Interviewer: What surface does the binder cover on this target, a PadR family transcriptional regulator from Thermomonosporaceae?

The target sequence is MRSVVRLLQPCLLLLLSERPGHGYALIEHLRSFGLLLQDDPGAVYRALRELERRGLVEARWEPNPAGPARKVYSITGPGLAALTDWARDLEALRKLLDSYMSRYQSLASAWFGHSSSRGLWAP

The starting design, a 92-residue minibinder, is SQEEKEAILDRIESYILSQGFSVMMYYPDNKDKDPEKAEKKRKEYFSFYLGPDYEGPDLDPDDEDYDDKAMNYYMSKLRARLKKLRAEILAQ

This is the structural model for those sequences.
Amino acid sequence: MRSVVRLLQPCLLLLLSERPGHGYALIEHLRSFGLLLQDDPGAVYRALRELERRGLVEARWEPNPAGPARKVYSITGPGLAALTDWARDLEALRKLLDSYMSRYQSLASAWFGHSSSRGLWAP
Amino acid sequence: SQEEKEAILDRIESYILSQGFSVMMYYPDNKDKDPEKAEKKRKEYFSFYLGPDYEGPDLDPDDEDYDDKAMNYYMSKLRARLKKLRAEILAQ
Repeated sequence: MRSVVRLLQPCLLLLLSERPGHGYALIEHLRSFGLLLQDDPGAVYRALRELERRGLVEARWEPNPAGPARKVYSITGPGLAALTDWARDLEALRKLLDSYMSRYQSLASAWFGHSSSRGLWAP
Repeated sequence: SQEEKEAILDRIESYILSQGFSVMMYYPDNKDKDPEKAEKKRKEYFSFYLGPDYEGPDLDPDDEDYDDKAMNYYMSKLRARLKKLRAEILAQ
């Protein structure tokens, strides 16, 4: 769970690299990634605040004729650079996870292969 | 159809939650500039959905995490209210 929260900033930058967005739309998109298994808008607020503090995103308030004004975020040039760095780190993690799963699947195949109806030493 | 009814409710609930989140973002961004407007906007929005005698969170405003915790408090209350309203609407 804590590892998923650490991915909030990279995923927010990725979403904002595609187009500007307001906070709740970003929450809904993060949920579609499977990153928000429980509602935690405070964590998303904290991530957006930190990205803004670091100058990786910028924000402006837009009027909303149907209700309260919305804070709309946009990625910055430094934000795009940070996204590239994080993409490199995530690719390294993906390779590690792939190696783990490949090794596990080989072991699981051996275990369940032995339990086949053909017996222990089936060809 | 029931599927269409639930889709409409999903859209309405998402809209209300989006407004609540924006109201919660407005307060920390604007409380130094215009604290009365920031507090009024928050109180009016949440009083409408949670009732006029709605109680705010028991949180220290000087807490470093106040805004995060307040966000979670108010949004949790709003979601609970919407869940109850959804159940009442679908029971008709």

Designer: It covers parts of two helices, a pair of strands and nearby loops. The binder's first helix runs past the target's Y24, Y45, W61 and P68, while its third lies over P41, G42 and R46. Nothing here is measured in a lab: the structures are computed, and each effect is judged by how a prediction model rates the interface.

Interviewer: Each round edits the incumbent, the best design so far. What does Y15E do in the binder's first helix?

Designer: It makes a far better predicted binder and becomes the incumbent. The tyrosine rested against the target's A66 and hydrogen-bonded to its backbone, whereas glutamate only grazes N64. Elsewhere, binder Y45 meets target P68, and binder R79 trades packing with target D39 for a hydrogen bond to the Q38 backbone. Perhaps removing the bulky ring lets the binder settle better.

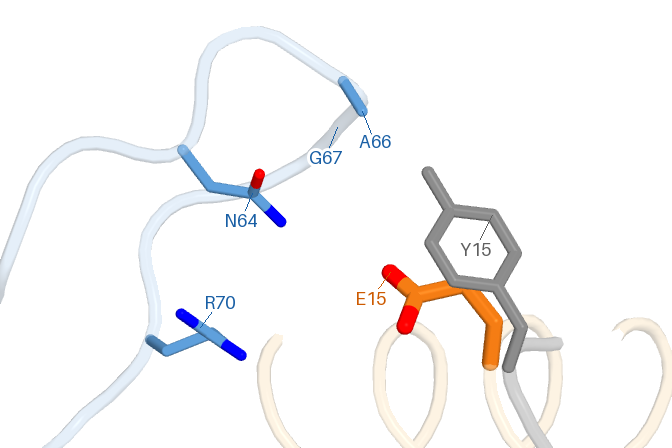
Y15E near target N64, A66, G67 and R70, with the old side chain gray, the new one orange and target residues blue. Throughout, dashed lines are the polar contacts of just the one model drawn; some don't hold up in repeat predictions, and the text doesn't count them.

Interviewer: What about P28F in the first helix with D68E in the third?

Designer: The pair ranks higher and is carried forward. Phenylalanine keeps proline's contact with target Y45 and may suit a helix better. The longer E68 retains the salt bridge to target R46 and reaches G42, though it nears the like-charged D40. Binder E15 and D67 also gain salt bridges to target R70 and R49, respectively. Neither edit can take the credit alone.

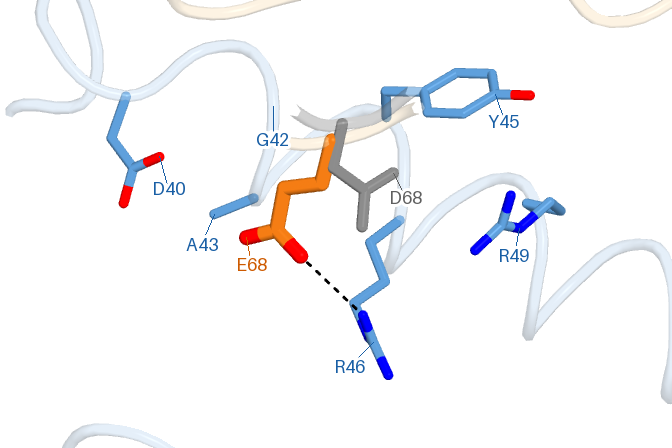
D68E beside target D40, G42, A43, Y45, R46 and R49.

Interviewer: And M25E in the first helix with R42L in the second?

Designer: Together they are predicted to improve binding, giving a new incumbent. Like methionine, E25 lies against the target's Y45, W61 and K71, but it adds a hydrogen bond to Y73, and its charge should suit the nearby lysine. Position 42 has no lasting target contact either way. That points toward E25, though the edits aren't separated.

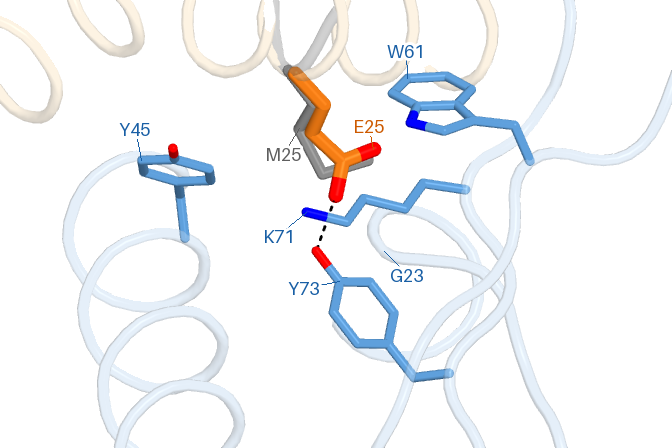
M25E among target G23, Y45, W61, K71 and Y73.

Interviewer: How does M71E fare in the third helix?

Designer: It is predicted to destabilize the complex greatly and is dropped. Methionine covered the target's P41, G42 and Y45; glutamate loses the tyrosine. Burying a charge against this largely nonpolar patch is probably costly.

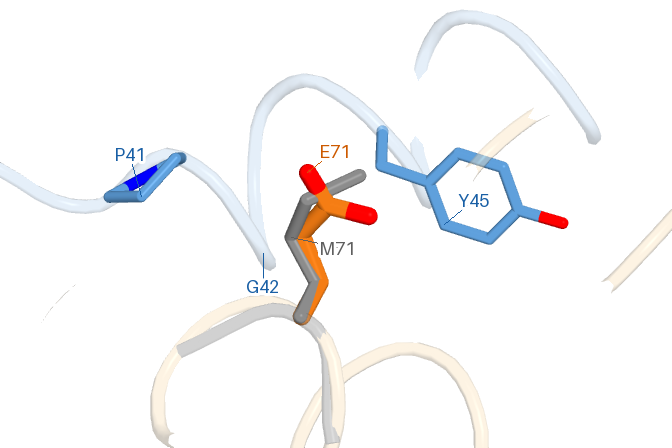
M71E facing target P41, G42 and Y45.

Interviewer: What happens with L17R, in the first helix?

Designer: The ranking holds about level, so the incumbent stays. Arginine preserves leucine's contact with target Y24 and adds a hydrogen bond to it, with no evident benefit.

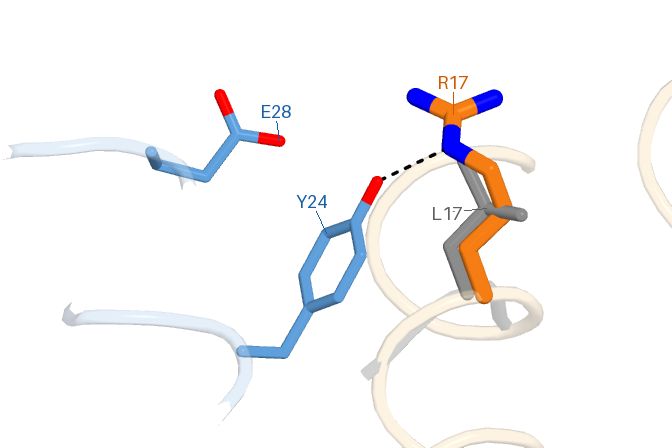
L17R near target Y24 and E28.

Interviewer: Suppose that position takes L17Y, with S18L next door?

Designer: That is a far poorer predicted binder, and it is discarded. Both original residues touched target Y24. Two larger side chains might crowd that ring, but the variant can't be placed reliably, so its contacts are unknown.

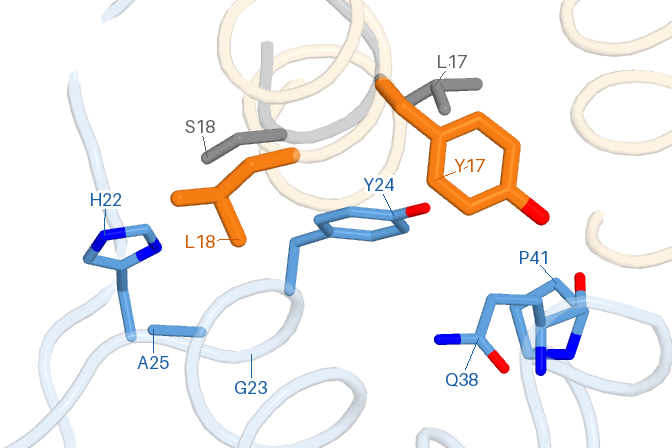
L17Y and S18L overlaid on the earlier design's pose, near target H22, G23, Y24, A25, Q38 and P41.

Interviewer: What of F28L, with Y45M in the binder's second helix?

Designer: Predicted binding is essentially unchanged, and neither is kept. Leucine still touches the target's Y45, so a ring seems optional at 28. Binder M45 loses the tyrosine's contact with target P68, while binder D29 switches its hydrogen bond from target W61 to target Y45.

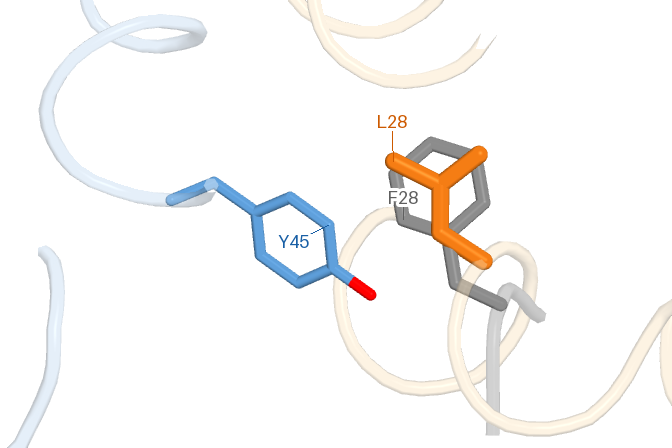
F28L beside target Y45.

Interviewer: And D67S with E68Q, in the third helix?

Designer: They are predicted to impair binding severely, so both are dropped. The original acids formed salt bridges with the target's R49 and R46, which neutral side chains cannot do. Lost charge pairing is a plausible cause, although no dependable pose emerges to support it.

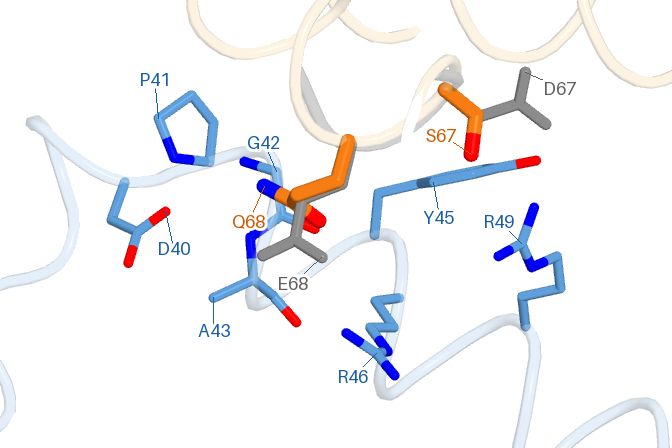
D67S and E68Q overlaid on the earlier design's pose, by target D40, P41, G42, A43, Y45, R46 and R49.

Interviewer: How does L17Y do alongside E25W?

Designer: The variant ranks far lower and is set aside. Y17 still touches target Y24. Tryptophan reaches further than glutamate, to target L48 and R49, but loses the hydrogen bond to Y73. Binder F21 also loses target Y24, and binder D29 its bond to target W61. Extra bulk may disturb the neighbors, though either edit could be responsible.

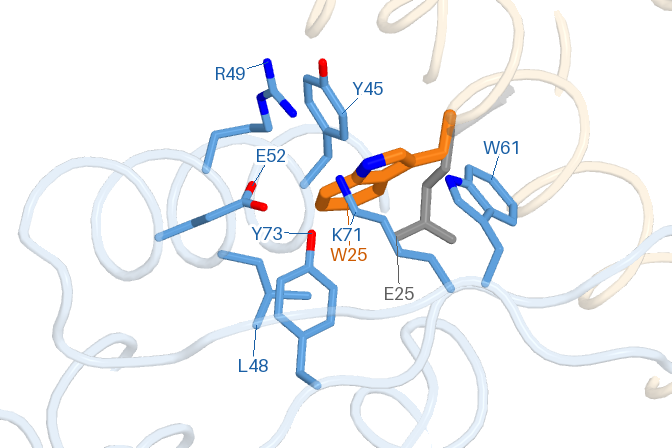
E25W among target Y45, L48, R49, E52, W61, K71 and Y73.

Interviewer: What about S22F and Y26N, both in the first helix?

Designer: They are predicted to destabilize the complex sharply, and the incumbent stands. Serine only skimmed the target's W61, A69 and R70, while tyrosine leaned on W61. Neither replacement holds a contact, and the binder shifts, losing its S14 hydrogen bond to target E28. Crowding at 22, the missing ring at 26, or both could explain it.

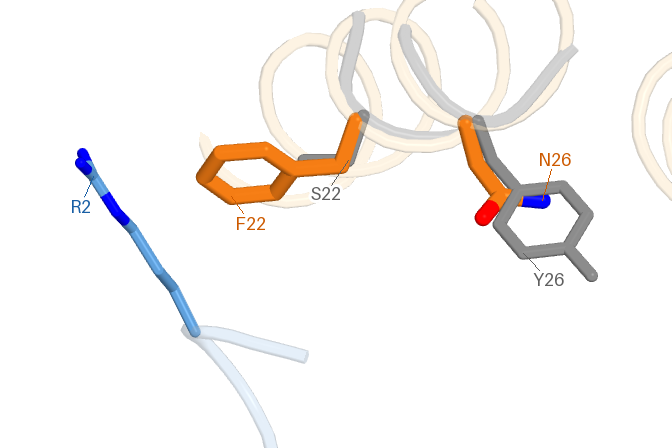
S22F and Y26N near target R2, with the old binder overlaid on the new pose.

Interviewer: And E25S by itself?

Designer: It is a far poorer predicted binder and isn't kept. Its placement is uncertain, but serine is probably too short to lie along the target's Y45, W61 and K71 or to reach Y73. As a lone edit, it shows that position 25 matters to the prediction.

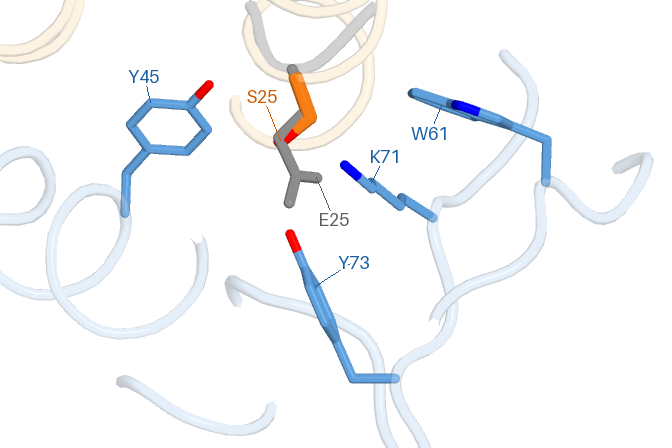
E25S overlaid on the earlier design's pose, near target Y45, W61, K71 and Y73.

Interviewer: What comes of E15S, with A70L in the third helix?

Designer: They rank about even with the incumbent, which remains. Serine gives up the salt bridge to target R70, and binder position 70 stays clear of the target. That suggests the first round's gain owes more to removing tyrosine than to adding an acid.

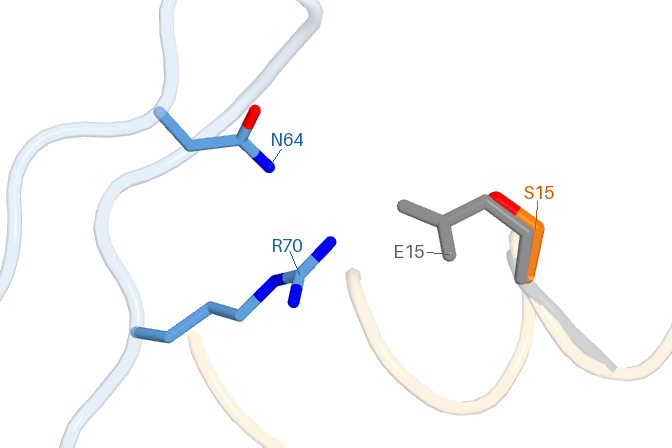
E15S near target N64 and R70.

Interviewer: How about Q19E with E25R, in the first helix?

Designer: The pair is predicted to impair binding heavily and is dropped. Glutamine lay against target P68, and arginine at 25 would bring positive charge near target K71. Repulsion is plausible, but without a trustworthy pose or separate edits, the cause stays open.

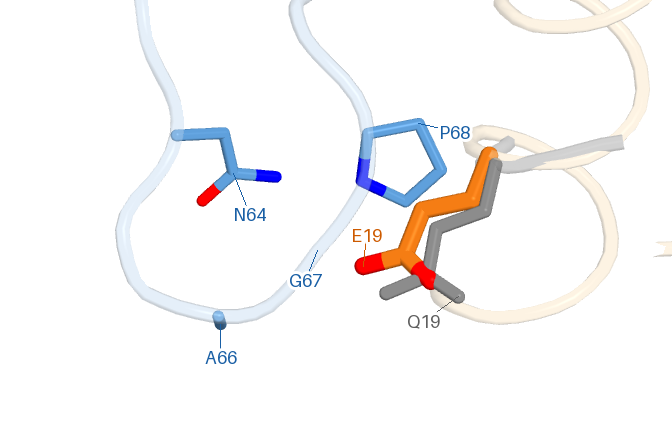
Q19E overlaid on the earlier design's pose, beside target N64, A66, G67 and P68.

Interviewer: And S18A with E25D?

Designer: That ranks lower, so it isn't adopted. Alanine maintains serine's contact with target Y24. Aspartate keeps the charge and still touches target W61 and K71, but loses Y45 and the hydrogen bond to Y73. Reach seems to matter at 25, although S18A may contribute.

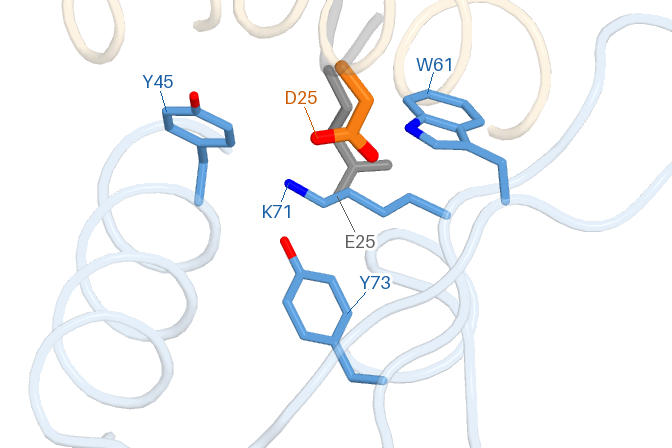
E25D near target Y45, W61, K71 and Y73.

Interviewer: What do F21L in the first helix and E68P in the third do?

Designer: They give a poorer predicted binder and are left behind. Phenylalanine spanned the target's G23, Y24, I27, P41 and Y45, while leucine reaches only G23 and Y24. Proline still touches target G42 and R46, but forms no salt bridge and may strain the helix. Either change could account for the drop.

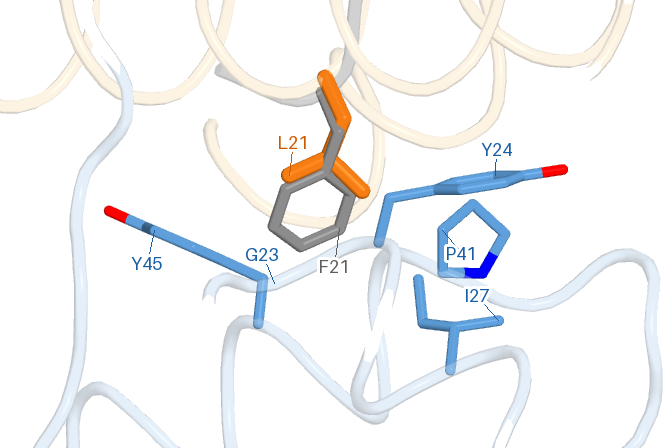
F21L among target G23, Y24, I27, P41 and Y45.

Interviewer: What about L17Q, with D65E in the loop before the third helix?

Designer: Predicted binding hardly moves, and the incumbent stays. Glutamine, like arginine earlier, keeps contact with target Y24 and adds a hydrogen bond. E65 only brushes target R46, so the salt bridge D65 made there appears dispensable.

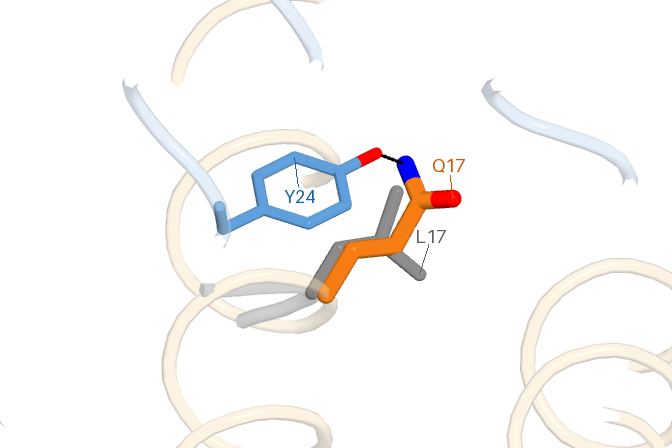
L17Q beside target Y24.

Interviewer: And M75L, in the third helix?

Designer: It ranks about the same and isn't taken up. Leucine covers the target's Y24 and P41 as methionine did, so either nonpolar side chain seems adequate.

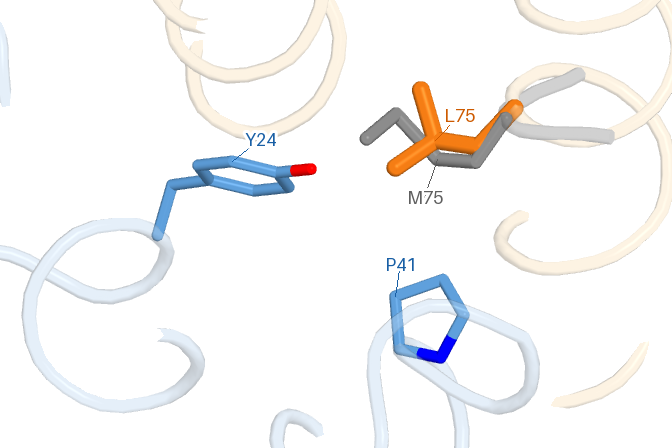
M75L against target Y24 and P41.

Interviewer: What if the acids trade places, with D67E and E68D?

Designer: The predicted stability of the complex is much the same, so nothing is replaced. The salt bridges to target R49 and R46 survive, E67 adds contact with target Y45, and D68 avoids the close approach to target D40. Charge seems more important here than length.

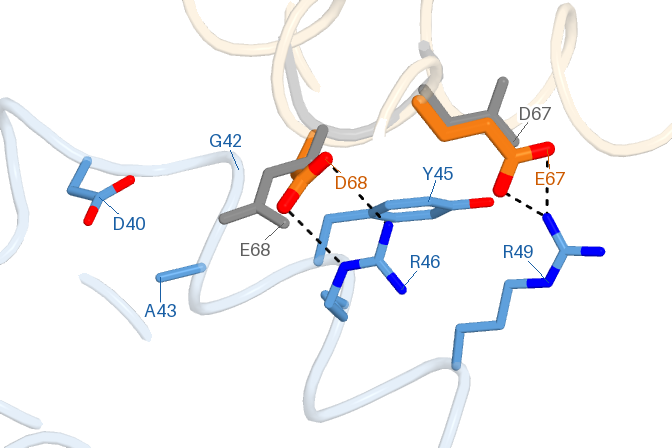
D67E and E68D by target D40, G42, A43, Y45, R46 and R49.

Interviewer: How do Y26R and F28Y fare in the first helix?

Designer: They rank far lower and are discarded. The original rings met the target's W61 and Y45, respectively, and the variant has no credible pose. Both variants that remove Y26 fare badly, hinting that its ring matters, but each carries another edit.

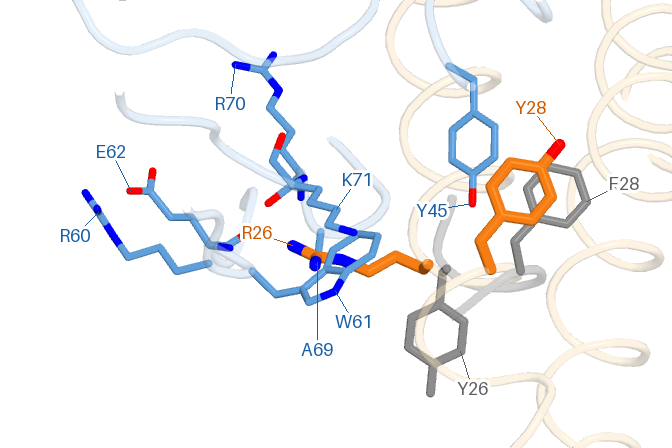
Y26R and F28Y overlaid on the earlier design's pose, near target Y45, R60, W61, E62, A69, R70 and K71.

Interviewer: Which design comes out best overall?

Designer: The incumbent from round three, carrying Y15E, M25E, P28F, R42L and D68E. It is a far better predicted binder than the start, with a confidently modelled interface.

Its sequence is SQEEKEAILDRIESEILSQGFSVMEYYFDNKDKDPEKAEKKLKEYFSFYLGPDYEGPDLDPDDEDYDEKAMNYYMSKLRARLKKLRAEILAQ

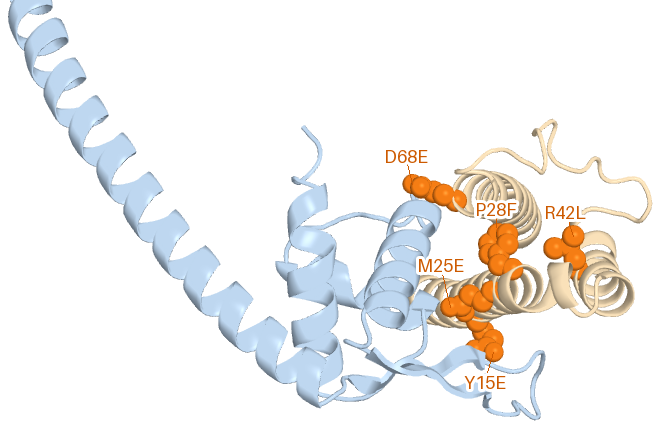
The whole final complex, with the target pale blue, the binder pale orange and side chains that differ from the start as orange spheres.

Interviewer: So what does this target want from a binder?

Designer: The predictions favor nonpolar cover over the target's Y24, P41 and Y45, flanked by acids. Binder F21 and M71 supply that cover, with methionine or leucine at 75 and phenylalanine or leucine at 28. At binder position 25 they favor glutamate, long enough to lie by target W61 and K71 and bond to Y73. They also favor acids of either length at binder 67 and 68, facing target R49 and R46, and probably a ring at 26 against target W61.

Binder position 15 accepts glutamate or serine, and 17 accepts leucine, arginine or glutamine. The clearest things to avoid in the binder are tyrosine at 15, glutamate at 71, serine at 25 and neutralizing both 67 and 68. On the less certain evidence of paired edits, the predictions also disfavor tyrosine at 17, added bulk at 18 or 22, a smaller side chain at 21, tryptophan, arginine or aspartate at 25, and proline at 68.